# Editing a minibinder against a DUF4240 protein

The starting design was a 71-residue helical minibinder set against a DUF4240 domain-containing protein from Bacillota.

Target sequence: MFKNSFWGILKKGDWNNENEDQVFEPILQFLIDHNDKYIFDFHDLMSEFLYQLDRKEILEHSIHQNQVSDEDFLNQRAYVLTNGNKYYHDIISLIKPMDGELKCPKLLTLPAKAWSLKNKKPIEKYPHTPKYNIKTKSNTKYW

Starting binder: QKLPITETEAEALVERGAAELRPKVYAFFVEEEGMSEEQAEEEAHKFIVSWRKRKLRKVREAYDDAEEAAQ

In silico complex, binder last:
Amino acid sequence: MFKNSFWGILKKGDWNNENEDQVFEPILQFLIDHNDKYIFDFHDLMSEFLYQLDRKEILEHSIHQNQVSDEDFLNQRAYVLTNGNKYYHDIISLIKPMDGELKCPKLLTLPAKAWSLKNKKPIEKYPHTPKYNIKTKSNTKYW
Amino acid sequence: QKLPITETEAEALVERGAAELRPKVYAFFVEEEGMSEEQAEEEAHKFIVSWRKRKLRKVREAYDDAEEAAQ
Repeated sequence: MFKNSFWGILKKGDWNNENEDQVFEPILQFLIDHNDKYIFDFHDLMSEFLYQLDRKEILEHSIHQNQVSDEDFLNQRAYVLTNGNKYYHDIISLIKPMDGELKCPKLLTLPAKAWSLKNKKPIEKYPHTPKYNIKTKSNTKYW
Repeated sequence: QKLPITETEAEALVERGAAELRPKVYAFFVEEEGMSEEQAEEEAHKFIVSWRKRKLRKVREAYDDAEEAAQ
């Protein structure tokens, strides 16, 4: 999967919808129309971008941080991806600060949810391990 | 196709709008909904975070669209 295809898939979301369950519906419908490999490739790219955002300097440059847990930072990194490729590059280059009040944990389970809906199997049976470890501080080069 | 201010300036305007709106939302929760000060602070915070999220997203979309149209 090309990197621009990843950003194009995320752009399908209804990100301004007040109903959080409806935000991801267009992305889920798009993903379930593809084979399992496509969903796994989408997950791998998501994991790569989350891994690249896992940097001490990005956390230190952020605003509105209040006792940031590793889980909070992961959810904040997920929010950055929902705002598209340009915002991602602005954050990673430190042109803009990450905002600790803005989080999107539901993005993290989106590939497994798509697979579960497509295959009519429990989400716990999701067979793919993404290419990068997204846990905060896993990108040890930048900590 | 240029926008009248920079994206950074537009984002700063959203933050000022949030700061101006927050005390009004807080007052509504205390005076009209009868919340305790602690409850009203929490609910006003949630409201403002959600409001900022939508406004900042619209700013980013407008500046992305303007850049795309200029290509």

The binder's second helix made most of the contacts: R57 lay against target W15, K53 against target Y79, and R60 against target N83 and Y87, while R52 paired with target D99 and E101. On the first helix, E7 and E11 formed salt bridges with target K96.

All structures and outcomes came from computation, not experiment. Each trial edited the current lead, initially the starting design, and edits were carried forward only where stated.

## Trial 1: Positions 57 and 67

The edits were R to E at position 57 and E to K at position 67. R57 had touched target W15 and hydrogen-bonded to the target's T82 backbone; E67 had grazed target K86. The variant was predicted to rank far below the current lead. It had no reliable pose, and neither charge reversal could be blamed separately.

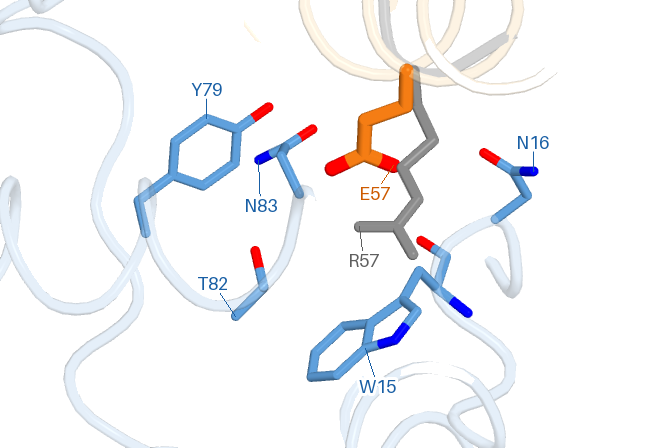
R to E at position 57, overlaid on the earlier pose, with the old side chain gray, the new one orange, and target W15, Y79 and T82 blue. Here and below, any dashes link polar atoms that lie close in one sampled model; the text follows the consensus of the predictions, so the two can differ.

## Trial 2: Position 57

R to N at position 57 replaced the same arginine beside target W15 and T82. The predicted hold became far looser. No dependable pose emerged; asparagine was probably too short to cover this surface.

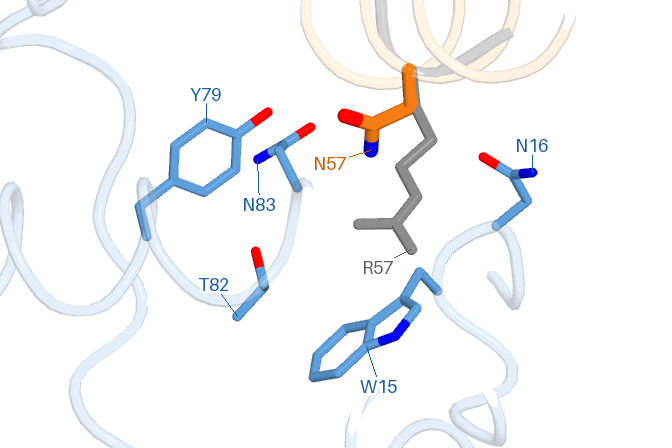
R to N at position 57, overlaid on the earlier pose near target W15 and T82.

## Trial 3: Position 60

R to H at position 60 replaced a residue that packed against and hydrogen-bonded to target N83 and Y87. Predicted recognition improved, and the edit was kept. H60 still touched both and bonded to N83, while binder K53 gained a bond to the target's K103 backbone. A compact ring may have fitted better than a flexible chain.

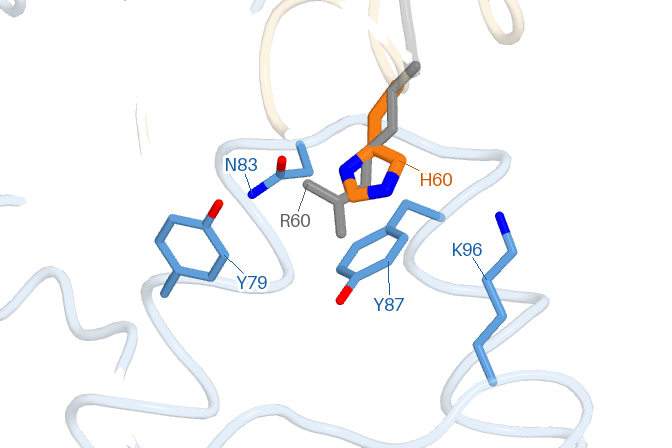
R to H at position 60, with target N83 and Y87.

## Trial 4: Position 52

R to S at position 52 altered the salt-bridge partner of target D99 and E101. The edit was predicted to roughly preserve affinity. S52 made no lasting contact, suggesting that these bridges contributed little overall.

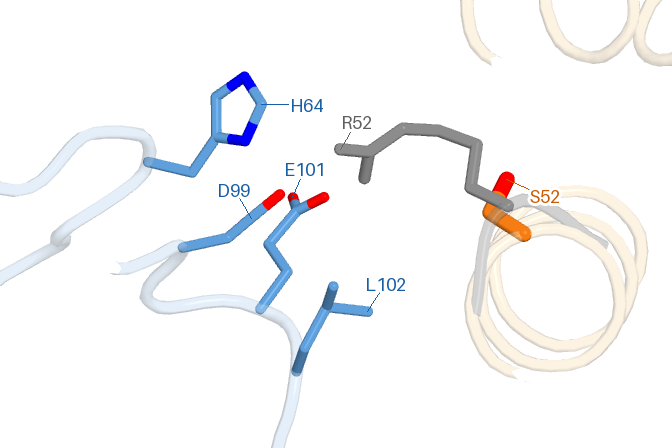
R to S at position 52, with target D99 and E101.

## Trial 5: Positions 7 and 68

E to K at position 7 accompanied E to L at position 68. E7 had paired with target K86 and K96, near target D90, and E68 with target K11. The variant likely ranked far below the current lead. Its placement was uncertain; repulsion between K7 and the target lysines was plausible, but the edits were not separated.

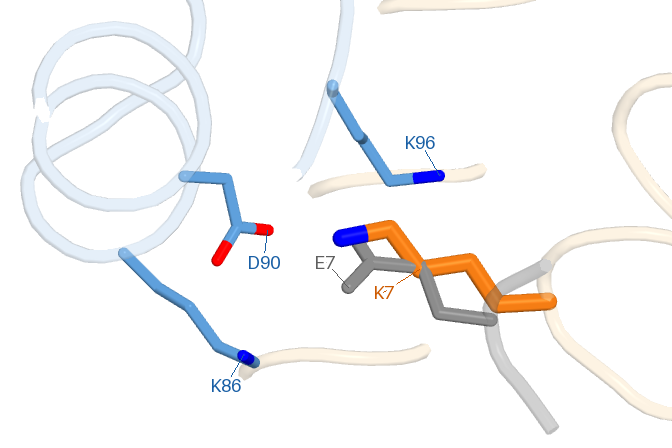
E to K at position 7, with target K86, D90 and K96.

## Trial 6: Position 68

E to Q at position 68 neutralized a partner of target K11. The modelled hold stayed about the same. Q68 only brushed that lysine, so the salt bridge appeared dispensable.

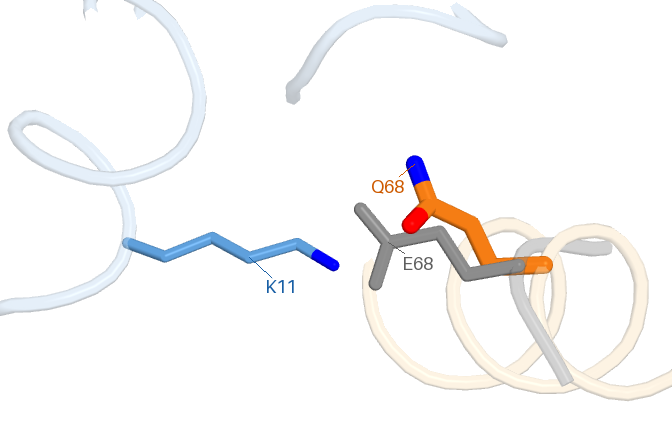
E to Q at position 68, with target K11.

## Trial 7: Position 60

H to N at position 60 replaced the ring lying against target N83 and Y87. Predicted recognition was poorer than in the current lead. N60 touched Y87 and bonded to the N83 backbone, but no longer packed against N83, and binder D64 lost its links to target K11 and K86. The smaller amide probably seated the helix less well.

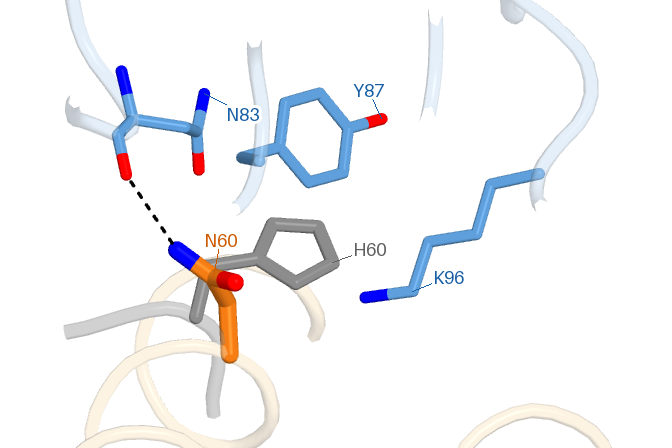
H to N at position 60, with target N83 and Y87.

## Trial 8: Position 68

E to P at position 68 replaced the glutamate paired with target K11. The edit was predicted to lower affinity. P68 made no persistent contact. Since glutamine had been tolerated, proline's disruption of helices was a likelier cause than the missing charge.

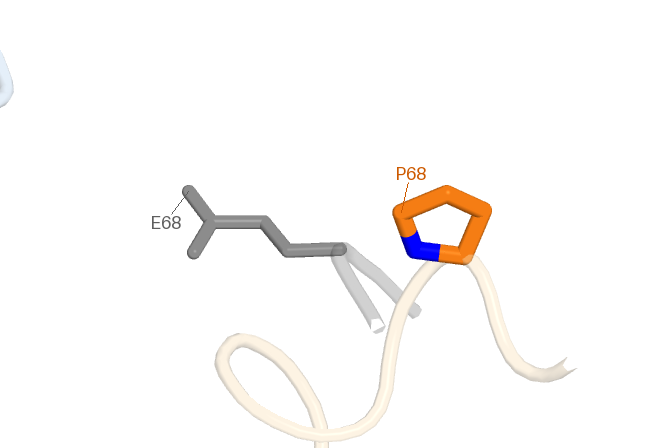
E to P at position 68, with the old binder overlaid on the new pose and no target residue near enough to draw.

## Trial 9: Positions 52 and 57

R to L at position 52 accompanied R to K at position 57. R52 had paired with target D99 and E101; R57 had contacted target W15, Y79 and T82. The computed ranking fell far below the current lead. L52 had no stable partner, while K57 touched target W15, T82 and N83 but missed Y79. Serine's tolerance at 52 cast suspicion on K57, without clearing leucine.

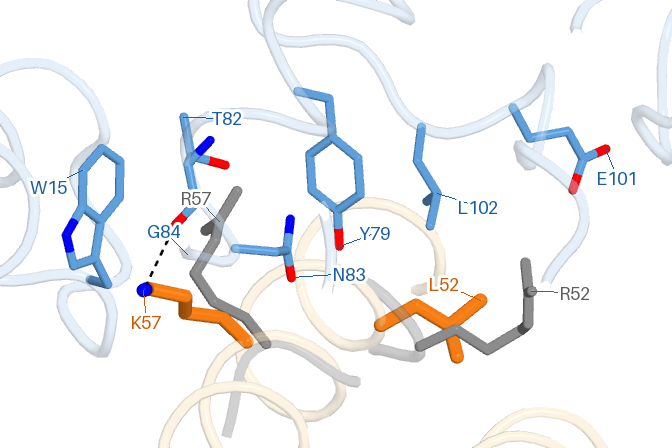
R to K at position 57 and R to L at position 52, with target W15, Y79 and E101.

## Trial 10: Position 45

H to R at position 45 lengthened a residue that skimmed target E101. The expected hold was essentially unchanged. R45 found no regular partner despite its positive charge, consistent with a peripheral position.

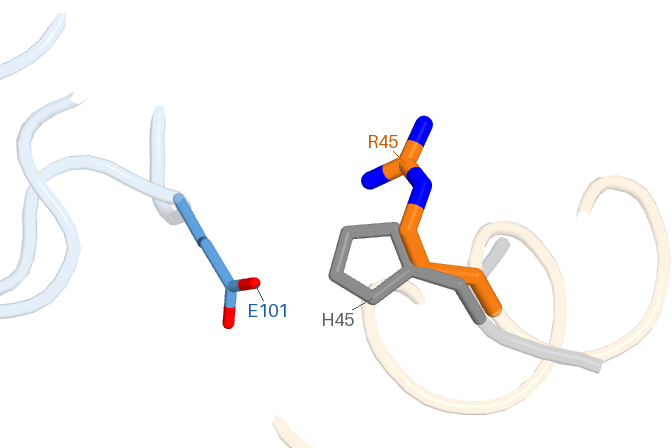
H to R at position 45, with target E101.

## Trial 11: Position 68

E to R at position 68 reversed the charge facing target K11. Predicted recognition was far poorer than in the current lead. The binder could not be placed reliably, possibly because arginine repelled that lysine, which neutral glutamine would not have done.

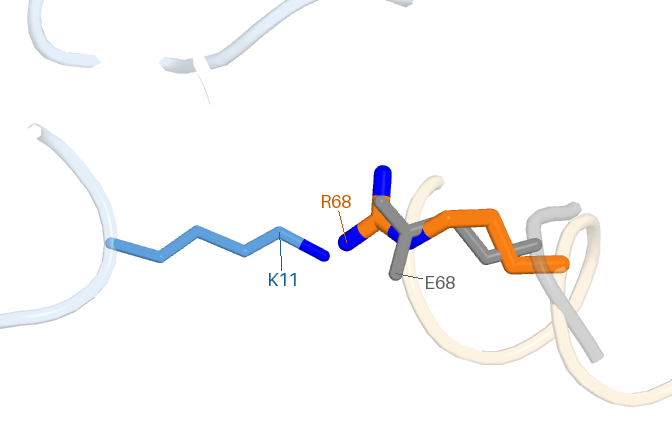
E to R at position 68, overlaid on the earlier pose near target K11.

## Trial 12: Position 53

K to S at position 53 shortened a residue that touched target Y79 and L102 and bonded to the target's K103 backbone. The edit was predicted to enhance affinity and was kept. S53 bonded through its backbone to Y79, and binder R57 gained packing against target T82. The smaller residue may have let the helix settle more comfortably.

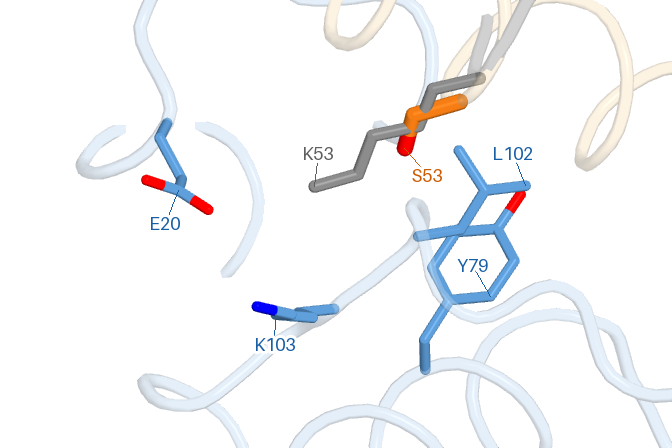
K to S at position 53, with target Y79, L102 and K103.

## Trial 13: Positions 57 and 61

R to Y at position 57 accompanied E to L at position 61. R57 had contacted target W15, Y79, T82 and N83; E61 had scarcely reached target K11 and N83. The variant likely ranked above the current lead, and both edits were kept.

Y57 packed against target W15, Y79 and N83, with a backbone hydrogen bond to Y79. L61 met target W15 and N83, and binder K58 gained contact with target W15 and N16. Together, the edits probably buried more of the tryptophan's nonpolar surface.

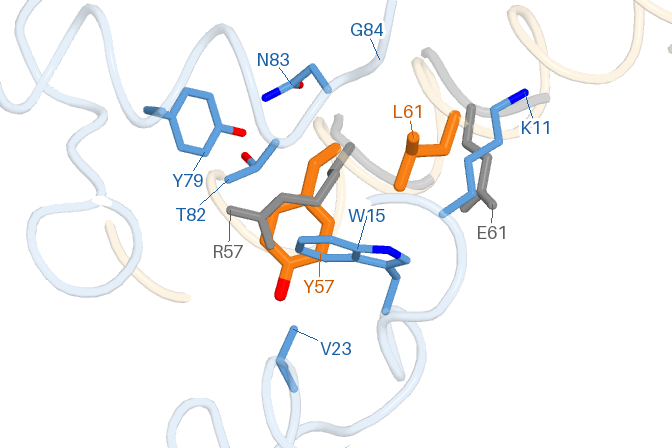
R to Y at position 57 and E to L at position 61, with target W15, Y79 and N83.

## Trial 14: Position 58

K to V at position 58 replaced a lysine resting against target W15 and N16. The predicted hold was about as tight as before. V58 kept both contacts, suggesting that they needed no charge.

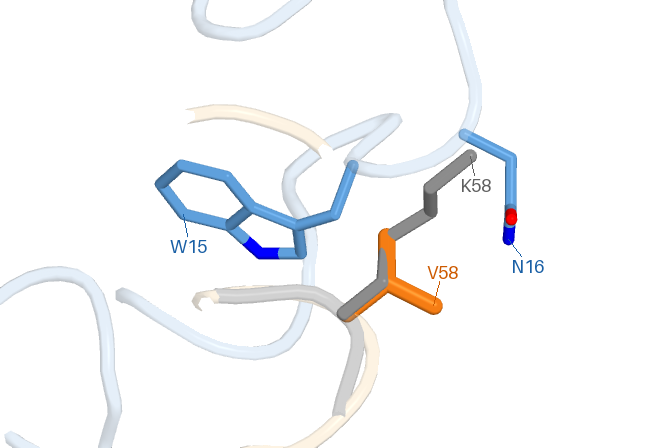
K to V at position 58, with target W15 and N16.

## Trial 15: Position 57

Y to D at position 57 replaced the ring touching target W15, Y79 and N83. Computed recognition was far poorer, and no trustworthy pose emerged. A short, strongly hydrated carboxylate presumably suited this aromatic patch badly.

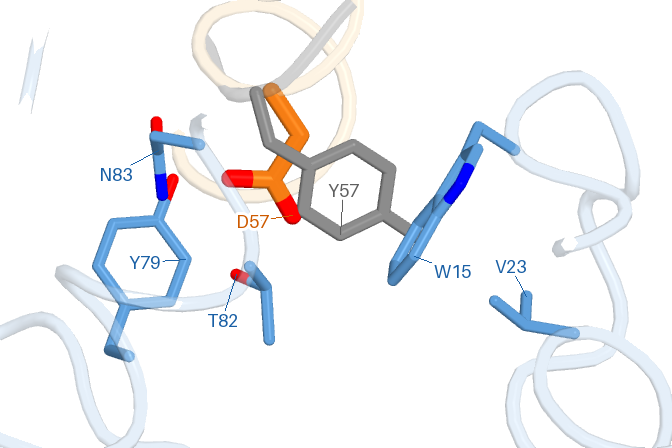
Y to D at position 57, overlaid on the earlier pose near target W15, Y79 and N83.

## Trial 16: Position 7

E to D at position 7 shortened the partner of target K86 and K96. The edit was predicted to leave affinity about level. D7 retained both salt bridges, so charge appeared to matter more than length.

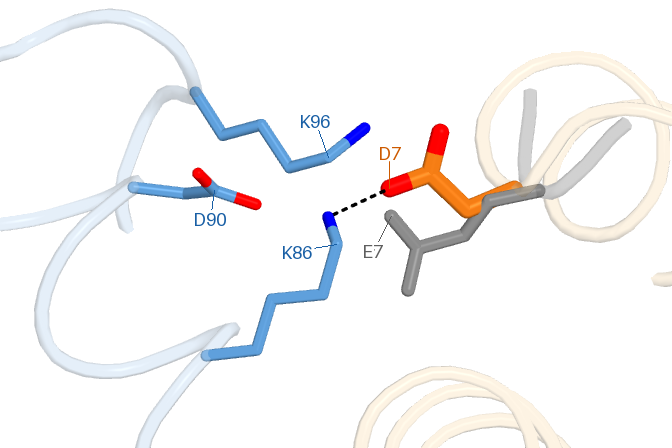
E to D at position 7, with target K86, D90 and K96.

## Trial 17: Positions 57 and 58

Y to R at position 57 accompanied K to Q at position 58. Y57 had touched target W15, Y79 and N83, and K58 target W15 and N16. The variant likely ranked alongside the current lead. R57 covered tyrosine's partners and bonded to target T82, while Q58 bonded to target N16. This hinted that L61 mattered in trial 13, although no variant isolated it.

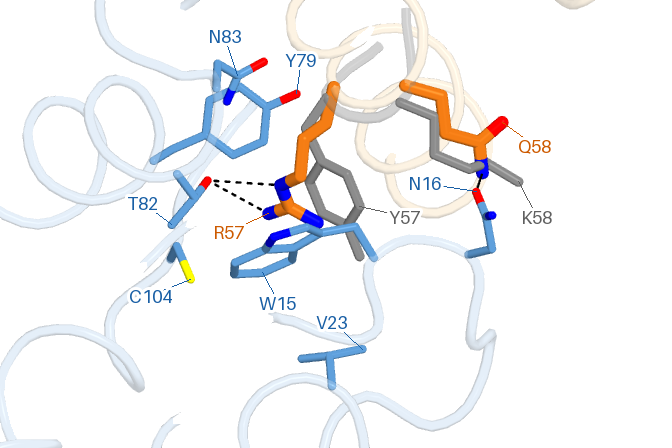
Y to R at position 57 and K to Q at position 58, with target W15, N16, Y79 and T82.

## What the predictions favored

The best design came from trial 13 and was predicted to rank far above the start. It carried K to S at position 53, R to Y at position 57, R to H at position 60 and E to L at position 61.

Final binder: QKLPITETEAEALVERGAAELRPKVYAFFVEEEGMSEEQAEEEAHKFIVSWRSRKLYKVHLAYDDAEEAAQ

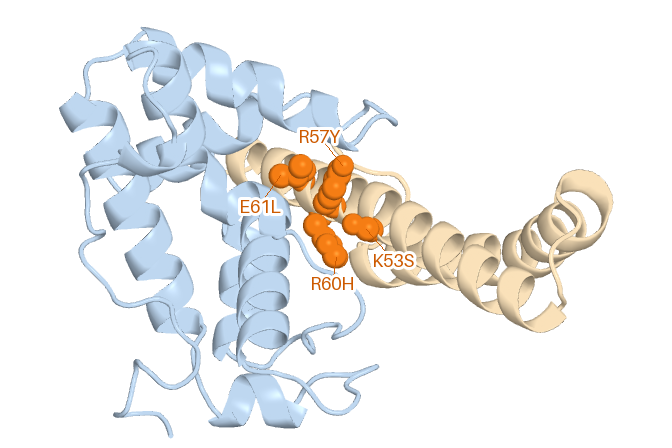
The final complex, with the target pale blue, the binder pale orange, and side chains differing from the start as orange spheres.

The predictions favored a second helix covering target W15, Y79, N83 and Y87. Binder position 57 needed a large side chain with a flat group, tyrosine or arginine. Histidine did best at 60, small serine beat lysine at 53, and nonpolar leucine at 61 belonged to a favorable pair of edits.

Around this core, acidic binder residues faced target lysines: E7 met K86 and K96, E11 met K96, and D64, D65 and E68 met K11. The binder tolerated D7, R45, S52, V58 and Q68. The predictions argued against asparagine or aspartate at 57, asparagine at 60, and proline or arginine at 68. Glutamate or lysine at 57 and lysine at 7 also looked unfavorable, though each was tested only alongside another edit.